# Nanobody substitutions against a bacterial PilZ domain-containing protein

The surface covered by the nanobody was a patch of strands, adjoining loops and a short stretch of helix on a bacterial PilZ domain-containing protein. Aromatic and aliphatic side chains lay there alongside several acidic ones.

Target sequence: MPEKRTIPRKKFDMYLRVLNDDTGEIFGHMVEVSNTGFRLETVGPQEVGKDFYLRIELTPDLGTMPFIVFIAQSRWCKMDVIQPNLYQVGFELVEMLPEDREVYMRIMEKYAAKT

Starting nanobody sequence: QVQLQESGGGLVQAGGSLRLSCTTSGRTLSNYVLSWFRQAPGEEREFVGAIVIYSGRTYYADSVKGRFTISRDNAKNTFYLQMNSLKTEDTAVYYCAARRNPLNFRDSDRYDYWGQGTQVTVSS

Here is the predicted structure of the unmutated complex.
Amino acid sequence: MPEKRTIPRKKFDMYLRVLNDDTGEIFGHMVEVSNTGFRLETVGPQEVGKDFYLRIELTPDLGTMPFIVFIAQSRWCKMDVIQPNLYQVGFELVEMLPEDREVYMRIMEKYAAKT
Amino acid sequence: QVQLQESGGGLVQAGGSLRLSCTTSGRTLSNYVLSWFRQAPGEEREFVGAIVIYSGRTYYADSVKGRFTISRDNAKNTFYLQMNSLKTEDTAVYYCAARRNPLNFRDSDRYDYWGQGTQVTVSS
């Protein structure tokens, strides 16, 4: 149990949904993000070691294009300790166009804010 | 499945202009990169330029930057290569190609769908 950490509590007012790029259906939502990967909360478990074609729809403050697309590989999947129908899934980024990566970095900066 | 068809090739004098068209059919291309490649006899296919559909962003090889422009008409399912200030070294068969979600869109080996090509010949 981490106590006495000085890291500011993140505000998640902006809800970033991650969609399956093939179907357009909601796949999960962003919980943590870094320059090499991210963690999603999903409804139901996800296969580990699988490549997923995903996209994030953008609001105007993140970019002028409607979404970014990328390929990410699932690295682990764990049932949520509080809500058993929800899963925490860790991903590594596999492929992303340079311009989409610039948007991804703005997302990371916005959600990692306050140091 | 995506099908691609080039048109608009021909003979043109150096310094002239030509517009190539690539008509697409089949499933939606919203998450695709559309590209032009060219190949002269005895050479490997060379990247010319690309457009990322969902962003509208365009990319060009250094050899054609400033002379060639890619544009797209969604209503006609067509994208174009406008070639200006043509040089004899631009002589080649030009191919349009499509790929889903590529990082290495300059690499011809990464493309899933190809047109049959259209000849462009630039005379001096």

All structures and binding outcomes here were computational estimates, and none was measured. Residues are numbered sequentially along each chain, not by an antibody scheme.

In the starting model, the binder's CDR1 touched target Asp21, and CDR2 lay against target Met65, Phe67, Val69, Leu97 and the helical Glu99 and Asp100. CDR3 reached target Asp22, Tyr53, Glu95 and Leu97. Each step made one or two substitutions in the template, meaning the best binder up to that point.

Step 1. Changing leucine 103 to phenylalanine in CDR3 was predicted to strengthen binding. The leucine had rested on target Glu95 and Leu97, whereas the ring kept Glu95 and reached Tyr53, Val69, Phe70 and Ile71. Broader coverage of these largely nonpolar strand residues probably helped, and the variant became the template.

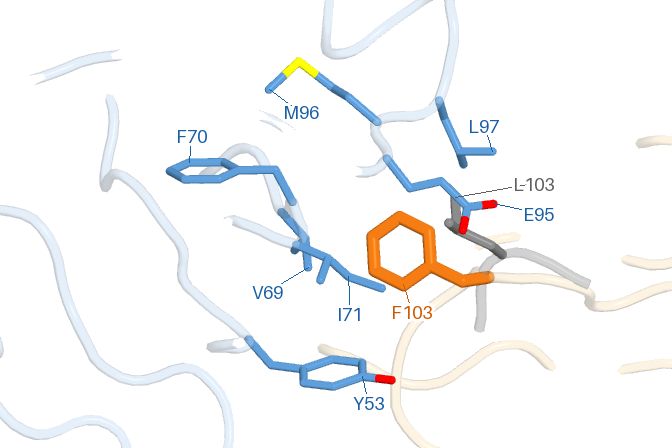
Leucine 103 to phenylalanine, with the old binder overlaid on the new pose, the old side chain gray, the new one orange, and target residues including Tyr53, Ile71 and Glu95 blue. In every panel, a dashed line is a polar contact in that particular model; some don't hold up in repeat predictions, and the text doesn't count them.

Step 2. Tyrosine 59 to glycine in CDR2, with phenylalanine 103 to tyrosine, scored far below the template. Binder Tyr59 had hydrogen-bonded to target Glu99, which glycine has no side chain to do, and the substitution at 103 added a hydroxyl to a ring that had lain on the strands. The variant could not be placed reliably, so its contacts were unknown.

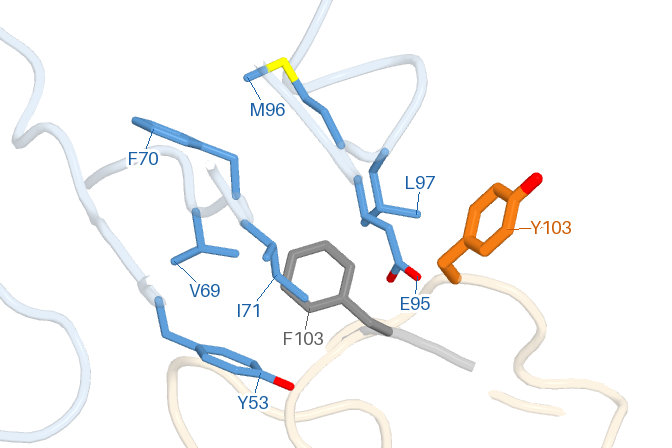
Phenylalanine 103 to tyrosine, with target residues including Tyr53, Val69 and Ile71.

Step 3. Substituting threonine 28 to aspartate in CDR1 left predicted affinity essentially unchanged. Neither side chain made lasting contact with the target, which probably explained why the added charge mattered little. The template kept Thr28.

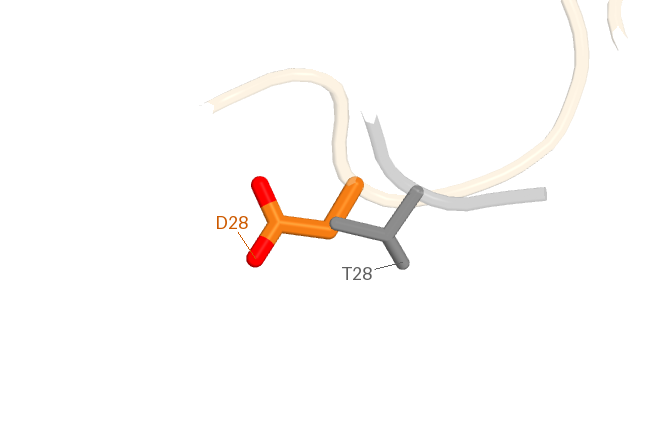
Threonine 28 to aspartate, with no target residue near enough to draw.

Step 4. On its own, phenylalanine 103 to tyrosine was expected to reduce affinity. The ring still met target Ile71 and Glu95 but lost Tyr53, Val69 and Phe70, suggesting that a hydroxyl was hard to bury there. Phe103 stayed. The drop was smaller than in step 2, implying that removing binder Tyr59 had carried its own cost.

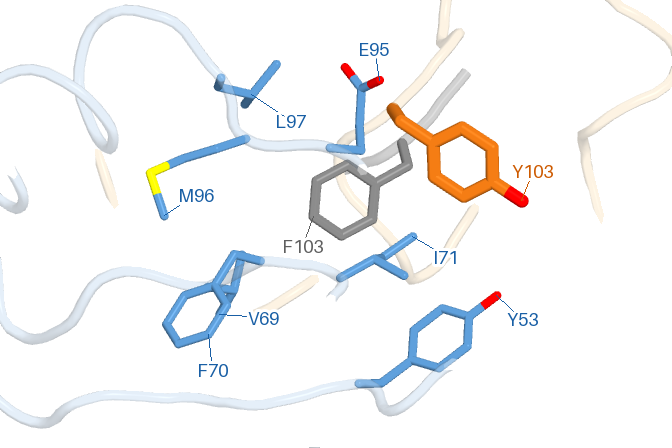
Phenylalanine 103 to tyrosine, beside target residues including Phe70, Ile71 and Glu95.

Step 5. A variant combining phenylalanine 103 to leucine and asparagine 104 to tyrosine scored above the template. Binder Asn104 had only grazed target Glu95, while Tyr104 lay against both Ile71 and Glu95. The restored Leu103 covered target Phe70, Ile71, Glu95, Met96 and Leu97. Binder Ser30 also gained contact with target Phe67, and binder Asn31 and Asn101 formed hydrogen bonds to target Asp21. Both substitutions were carried forward. The new template differed from the start only by Tyr104, which therefore accounted for the predicted gain over that design.

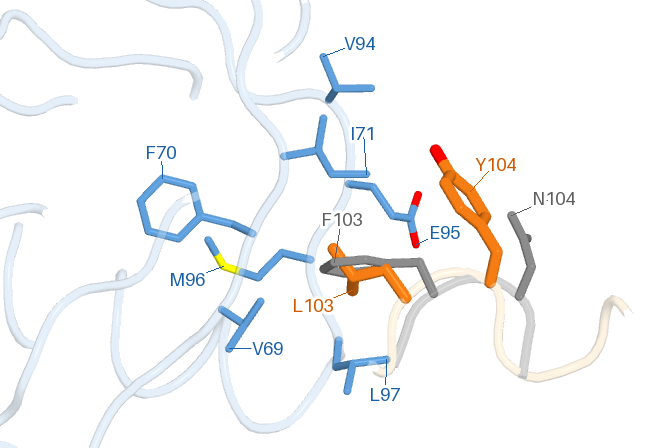
Phenylalanine 103 to leucine and asparagine 104 to tyrosine, with target Val69 to Ile71 and Val94 to Leu97.

Step 6. Asparagine 31 to serine in CDR1, together with tyrosine 104 to tryptophan, was predicted to weaken binding greatly. The shorter serine lost the hydrogen bond to target Asp21 and the contact with Phe67, while the bulkier tryptophan kept target Glu95 but not Ile71. Binder Ser30 also left target Phe67, although binder Pro102 gained target Val69. Either substitution could have been responsible, and neither was kept.

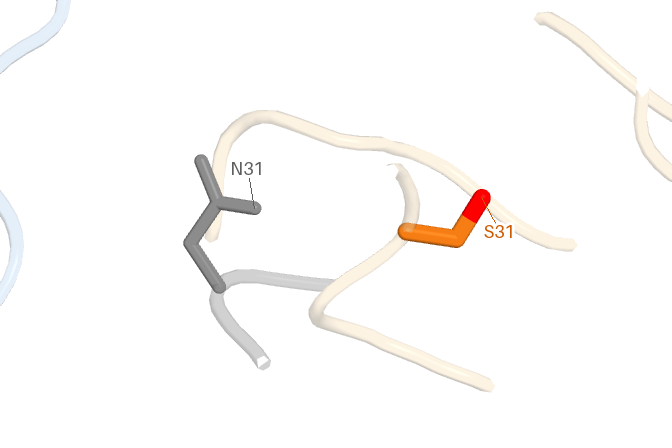
Asparagine 31 to serine, with the old binder overlaid on the new pose and no target residue near enough to draw.

Step 7. In CDR2, valine 52 to tyrosine and tyrosine 54 to tryptophan were together expected to reduce affinity sharply. Binder Val52 had only brushed target Leu97, but Tyr54 had nestled against target Met65, Pro66, Phe67 and Val69 and hydrogen-bonded to Asp100. No dependable pose emerged. Two larger side chains may have crowded the loop, and the template stood.

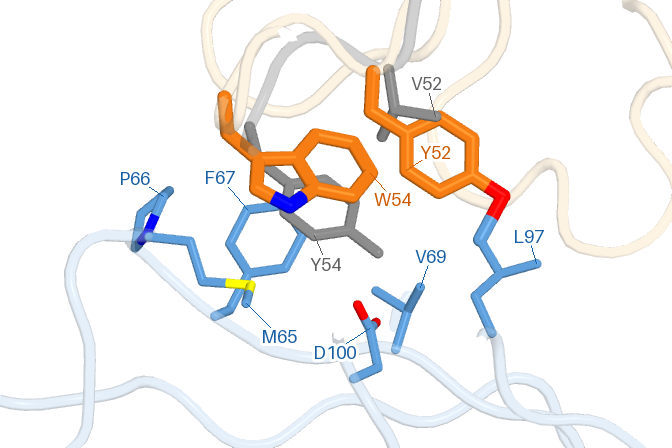
Valine 52 to tyrosine and tyrosine 54 to tryptophan, with target residues including Met65, Phe67, Leu97 and Asp100.

Step 8. The single CDR3 substitution asparagine 101 to aspartate scored far below the template. The asparagine had hydrogen-bonded to target Asp21 and leaned on Tyr53. Aspartate is similar in size but lacks the amide donor and would bring a negative charge toward Asp21. That was a likely cause, though the variant had no trustworthy pose to confirm it. Asn101 was retained.

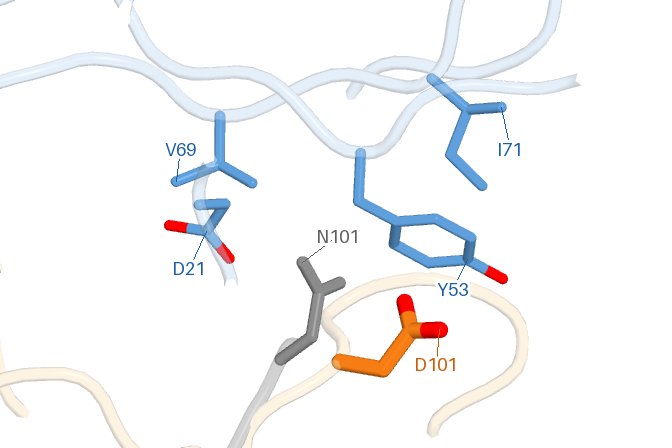
Asparagine 101 to aspartate, overlaid on the earlier pose, with target Asp21, Tyr53, Val69 and Ile71.

Step 9. Pairing asparagine 31 to aspartate with tyrosine 104 to asparagine was predicted to weaken binding markedly. Binder Asp31 stayed on target Phe67 but traded the Asp21 hydrogen bond for a salt bridge with Arg55. Asn104 only skimmed target Tyr53, Ile71 and Glu95. Among other shifts, binder Arg100 paired with target Asp21 but approached the like-charged Arg55, and binder Tyr54 lost target Val69. The new salt bridges apparently did not offset the losses, and the pair was dropped.

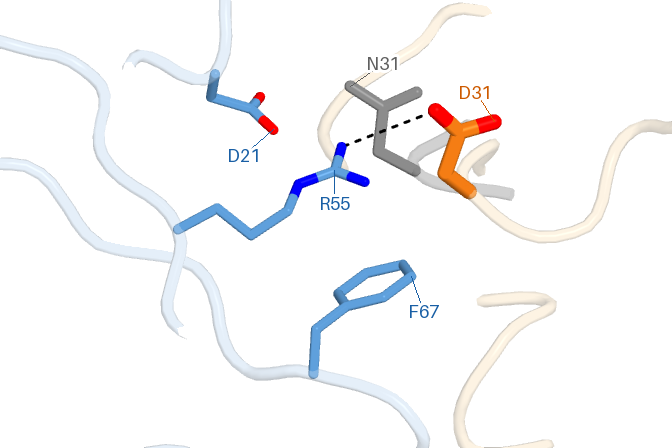
Asparagine 31 to aspartate, with target Asp21, Arg55 and Phe67.

Step 10. With asparagine 101 to threonine and leucine 103 to isoleucine, the design scored below the template. Thr101 touched target Leu97 instead of Asp21 and Tyr53, and Ile103 kept only target Glu95, which binder Tyr104 lost. Both new side chains branch close to the backbone and may have altered how CDR3 sat. The template was unchanged.

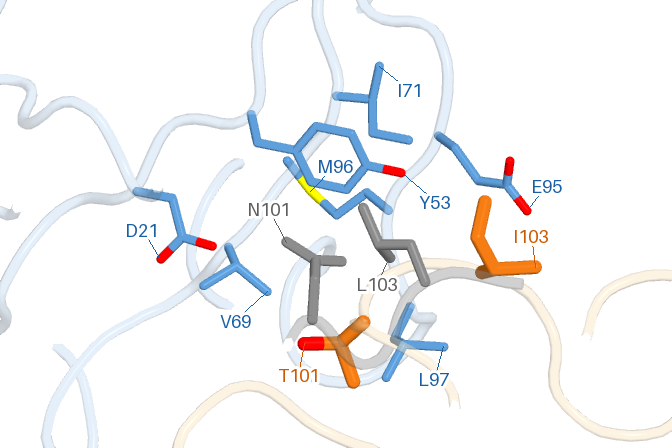
Asparagine 101 to threonine and leucine 103 to isoleucine, with target residues including Asp21, Tyr53, Glu95 and Leu97.

Step 11. Changing asparagine 101 to glycine was expected to reduce affinity severely. It removed the side chain that had met target Asp21 and Tyr53, and the binder's placement became uncertain. Since no charge was added, losing the amide or loosening the loop seemed sufficient to do harm. Asn101 again stayed.

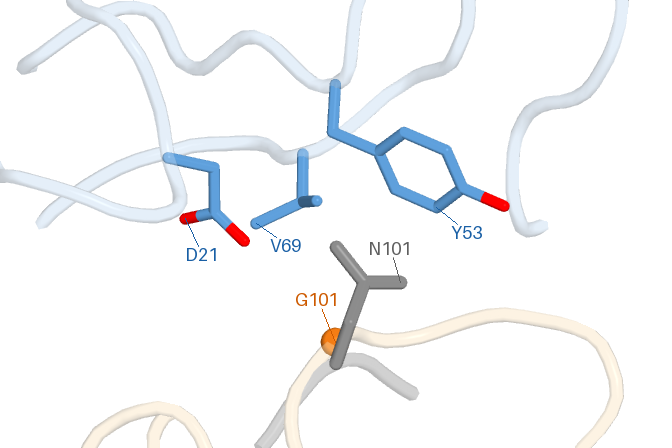
Asparagine 101 to glycine, overlaid on the earlier pose, with target Asp21, Tyr53 and Val69.

Step 12. In CDR3, arginine 99 to lysine and phenylalanine 105 to tyrosine were together expected to enhance affinity. Position 99 had no persistent target contact in either form, and both rings at 105 rested on target Leu97, so these contacts did not explain the gain. Binder Pro102 and Leu103 both gained target Val69, possibly through a small resettling of the loop. Both substitutions entered the template, with their separate effects unknown.

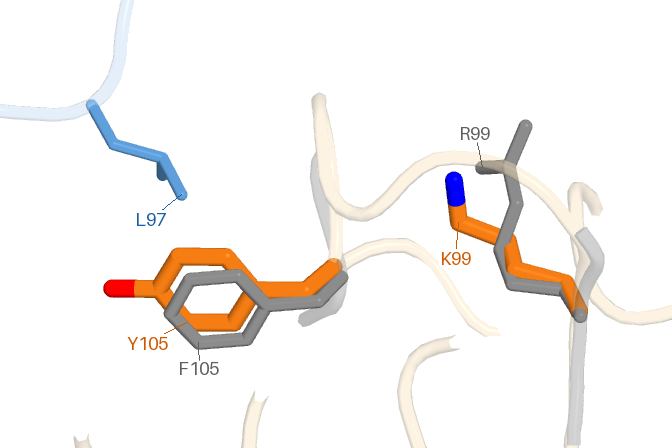
Arginine 99 to lysine and phenylalanine 105 to tyrosine, with target Leu97.

Step 13. Serine 30 to aspartate in CDR1, plus valine 52 to leucine, was predicted to weaken binding. Asp30 kept target Phe67 and added a salt bridge with Arg55, while Leu52, like valine, hardly reached target Leu97. Binder Ser55 gained target Met65, but binder Tyr54 lost its packing against target Asp100, and binder Leu103 left target Val69. These losses may have outweighed the salt bridge, and neither substitution was adopted.

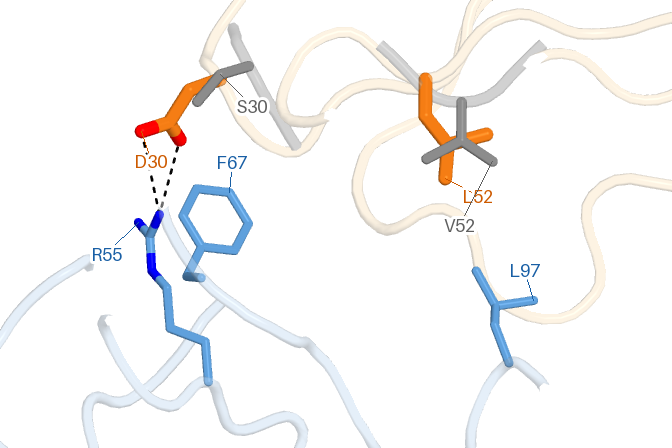
Serine 30 to aspartate and valine 52 to leucine, with target Arg55, Phe67 and Leu97.

Step 14. A design carrying asparagine 101 to histidine and proline 102 to tyrosine scored far below the template. His101 stayed on target Tyr53 but hydrogen-bonded to Asp22 instead of Asp21, and Tyr102 kept the proline's contacts with target Val69 and Leu97. Binder Arg100 lost its hydrogen bond to the target Asp22 backbone, and binder Tyr54 lost packing against target Val69 and Asp100. Added bulk or the loss of proline's rigidity may have shifted the fit. The pair was discarded.

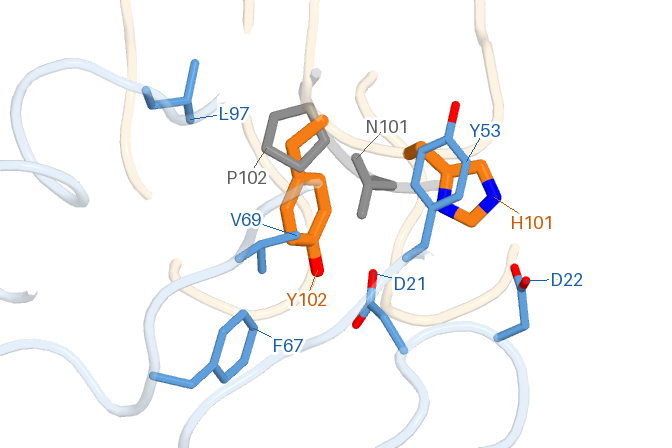
Asparagine 101 to histidine and proline 102 to tyrosine, with target residues including Asp21, Asp22, Tyr53 and Val69.

Step 15. Arginine 57 to histidine in CDR2, combined with leucine 103 to aspartate, was expected to reduce affinity greatly. Binder Arg57 had formed a salt bridge with target Glu99, which a shorter, mostly neutral histidine was unlikely to maintain. Aspartate put a charge where leucine had covered nonpolar target residues beside the acidic Glu95. Both were plausible causes, but no reliable complex was obtained, and the template stood.

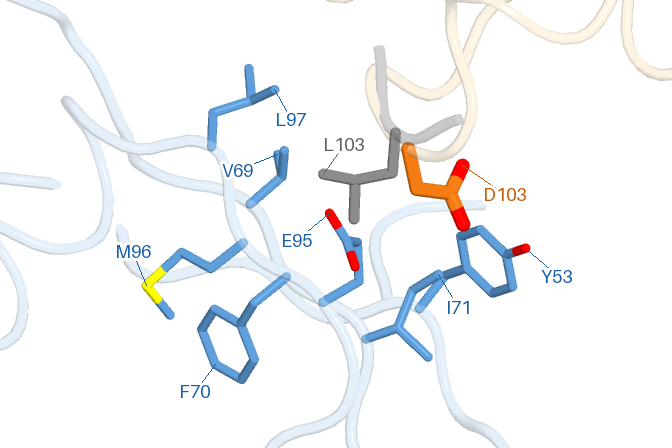
Leucine 103 to aspartate, overlaid on the earlier pose, with target residues including Val69, Ile71, Glu95 and Leu97.

Step 16. Tried alone, valine 52 to leucine scored below the template. Contact with target Leu97 remained marginal, and nearby binder Tyr54 lost target Val69, so the longer side chain may have nudged that ring. This substitution could also have accounted for the drop in step 13. Val52 was kept.

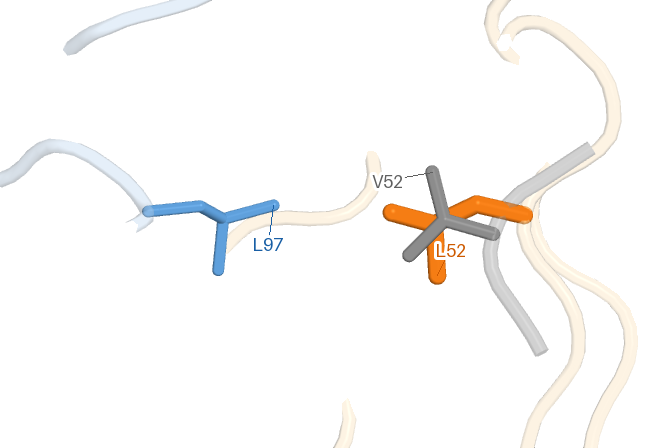
Valine 52 to leucine, with target Leu97.

Step 17. Together, asparagine 31 to glutamine and tyrosine 54 to glycine were predicted to weaken binding severely. Glutamine lengthened the side chain that had bonded to target Asp21. Glycine removed the ring lying on target Met65, Pro66, Phe67 and Val69, along with the hydrogen bond to Asp100. No convincing pose was found, the two effects could not be separated, and neither substitution was kept.

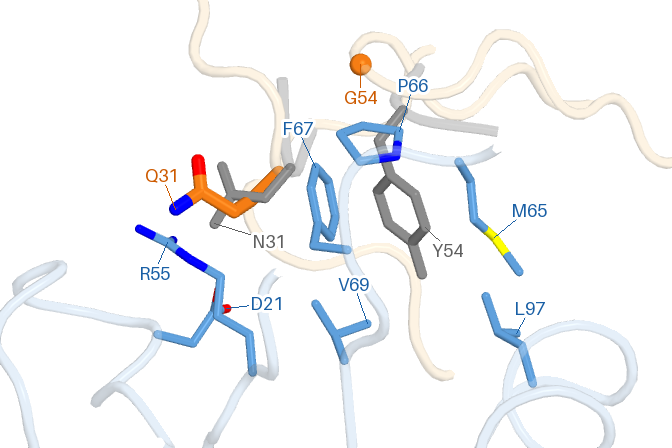
Asparagine 31 to glutamine and tyrosine 54 to glycine, with target residues including Asp21, Met65, Phe67 and Val69.

Step 18. The combination of serine 30 to glycine and tyrosine 54 to arginine scored far below the template. Gly30 made only slight contact with target Phe67, where serine had packed. Arg54 formed a salt bridge with target Asp100 and kept Met65 and Phe67, but lost Pro66 and Val69. Binder Arg100 exchanged its bond to the target Asp22 backbone for a salt bridge with Asp21. Charge pairing seemed a poor replacement for the lost packing, and the template was retained.

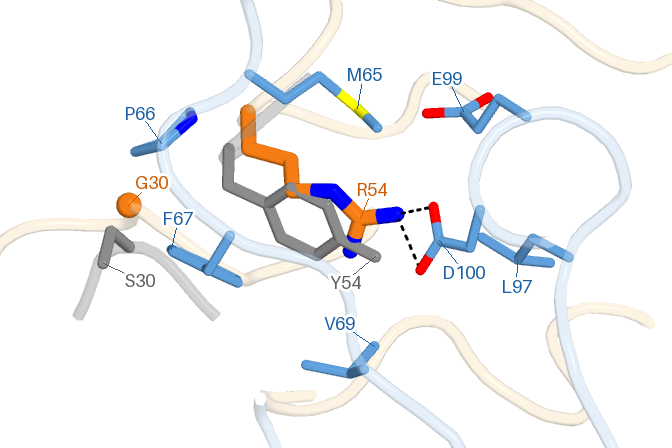
Serine 30 to glycine and tyrosine 54 to arginine, with target residues including Met65, Phe67 and Asp100.

Step 19. Tyrosine 54 to methionine with tyrosine 59 to arginine was expected to reduce affinity sharply. The two tyrosines had packed against and hydrogen-bonded to target Asp100 and Glu99, respectively. Flexible side chains may have been unable to reproduce that fit, even with a positive charge offered to the acidic helix. The variant could not be positioned with confidence and was set aside.

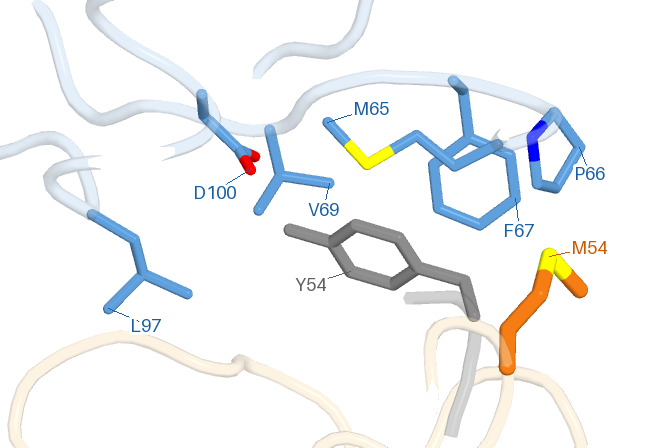
Tyrosine 54 to methionine, overlaid on the earlier pose, with target residues including Met65, Phe67, Val69 and Asp100.

The best design overall came from step 12 and carried arginine 99 to lysine, asparagine 104 to tyrosine and phenylalanine 105 to tyrosine. It scored far above the start, and its interface was predicted with moderate confidence.

Final nanobody sequence: QVQLQESGGGLVQAGGSLRLSCTTSGRTLSNYVLSWFRQAPGEEREFVGAIVIYSGRTYYADSVKGRFTISRDNAKNTFYLQMNSLKTEDTAVYYCAAKRNPLYYRDSDRYDYWGQGTQVTVSS

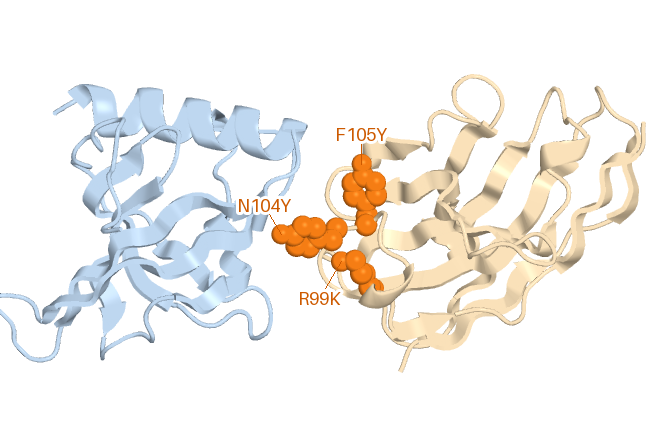
The whole final complex, with the target pale blue, the binder pale orange and the side chains that differ from the start as orange spheres.

Against this target, the predictions favored a CDR3 that covered the strands with nonpolar surface. That meant leucine or phenylalanine at binder position 103, best as Leu103 next to Tyr104, whose ring lay on target Ile71 and Glu95. Binder Pro102 and Tyr105 covered target Leu97, although Tyr105 was tested only together with Lys99. In CDR2, the predictions favored a compact Val52 and a Tyr54 that combined packing around target Phe67 with a hydrogen bond to Asp100, while binder Arg57 and Tyr59 engaged target Glu99. Target Asp21 was best served by neutral amides at binder positions 31 and 101, with the clearest evidence for Asn101.

The predictions disfavored a hydroxyl or a negative charge at binder position 103, extra bulk at 52 and every replacement tried for Asn31, Tyr54, Tyr59 or Asn101, though many of these were tested only in pairs. New salt bridges gave no net predicted gain when existing packing or hydrogen bonds were lost alongside them.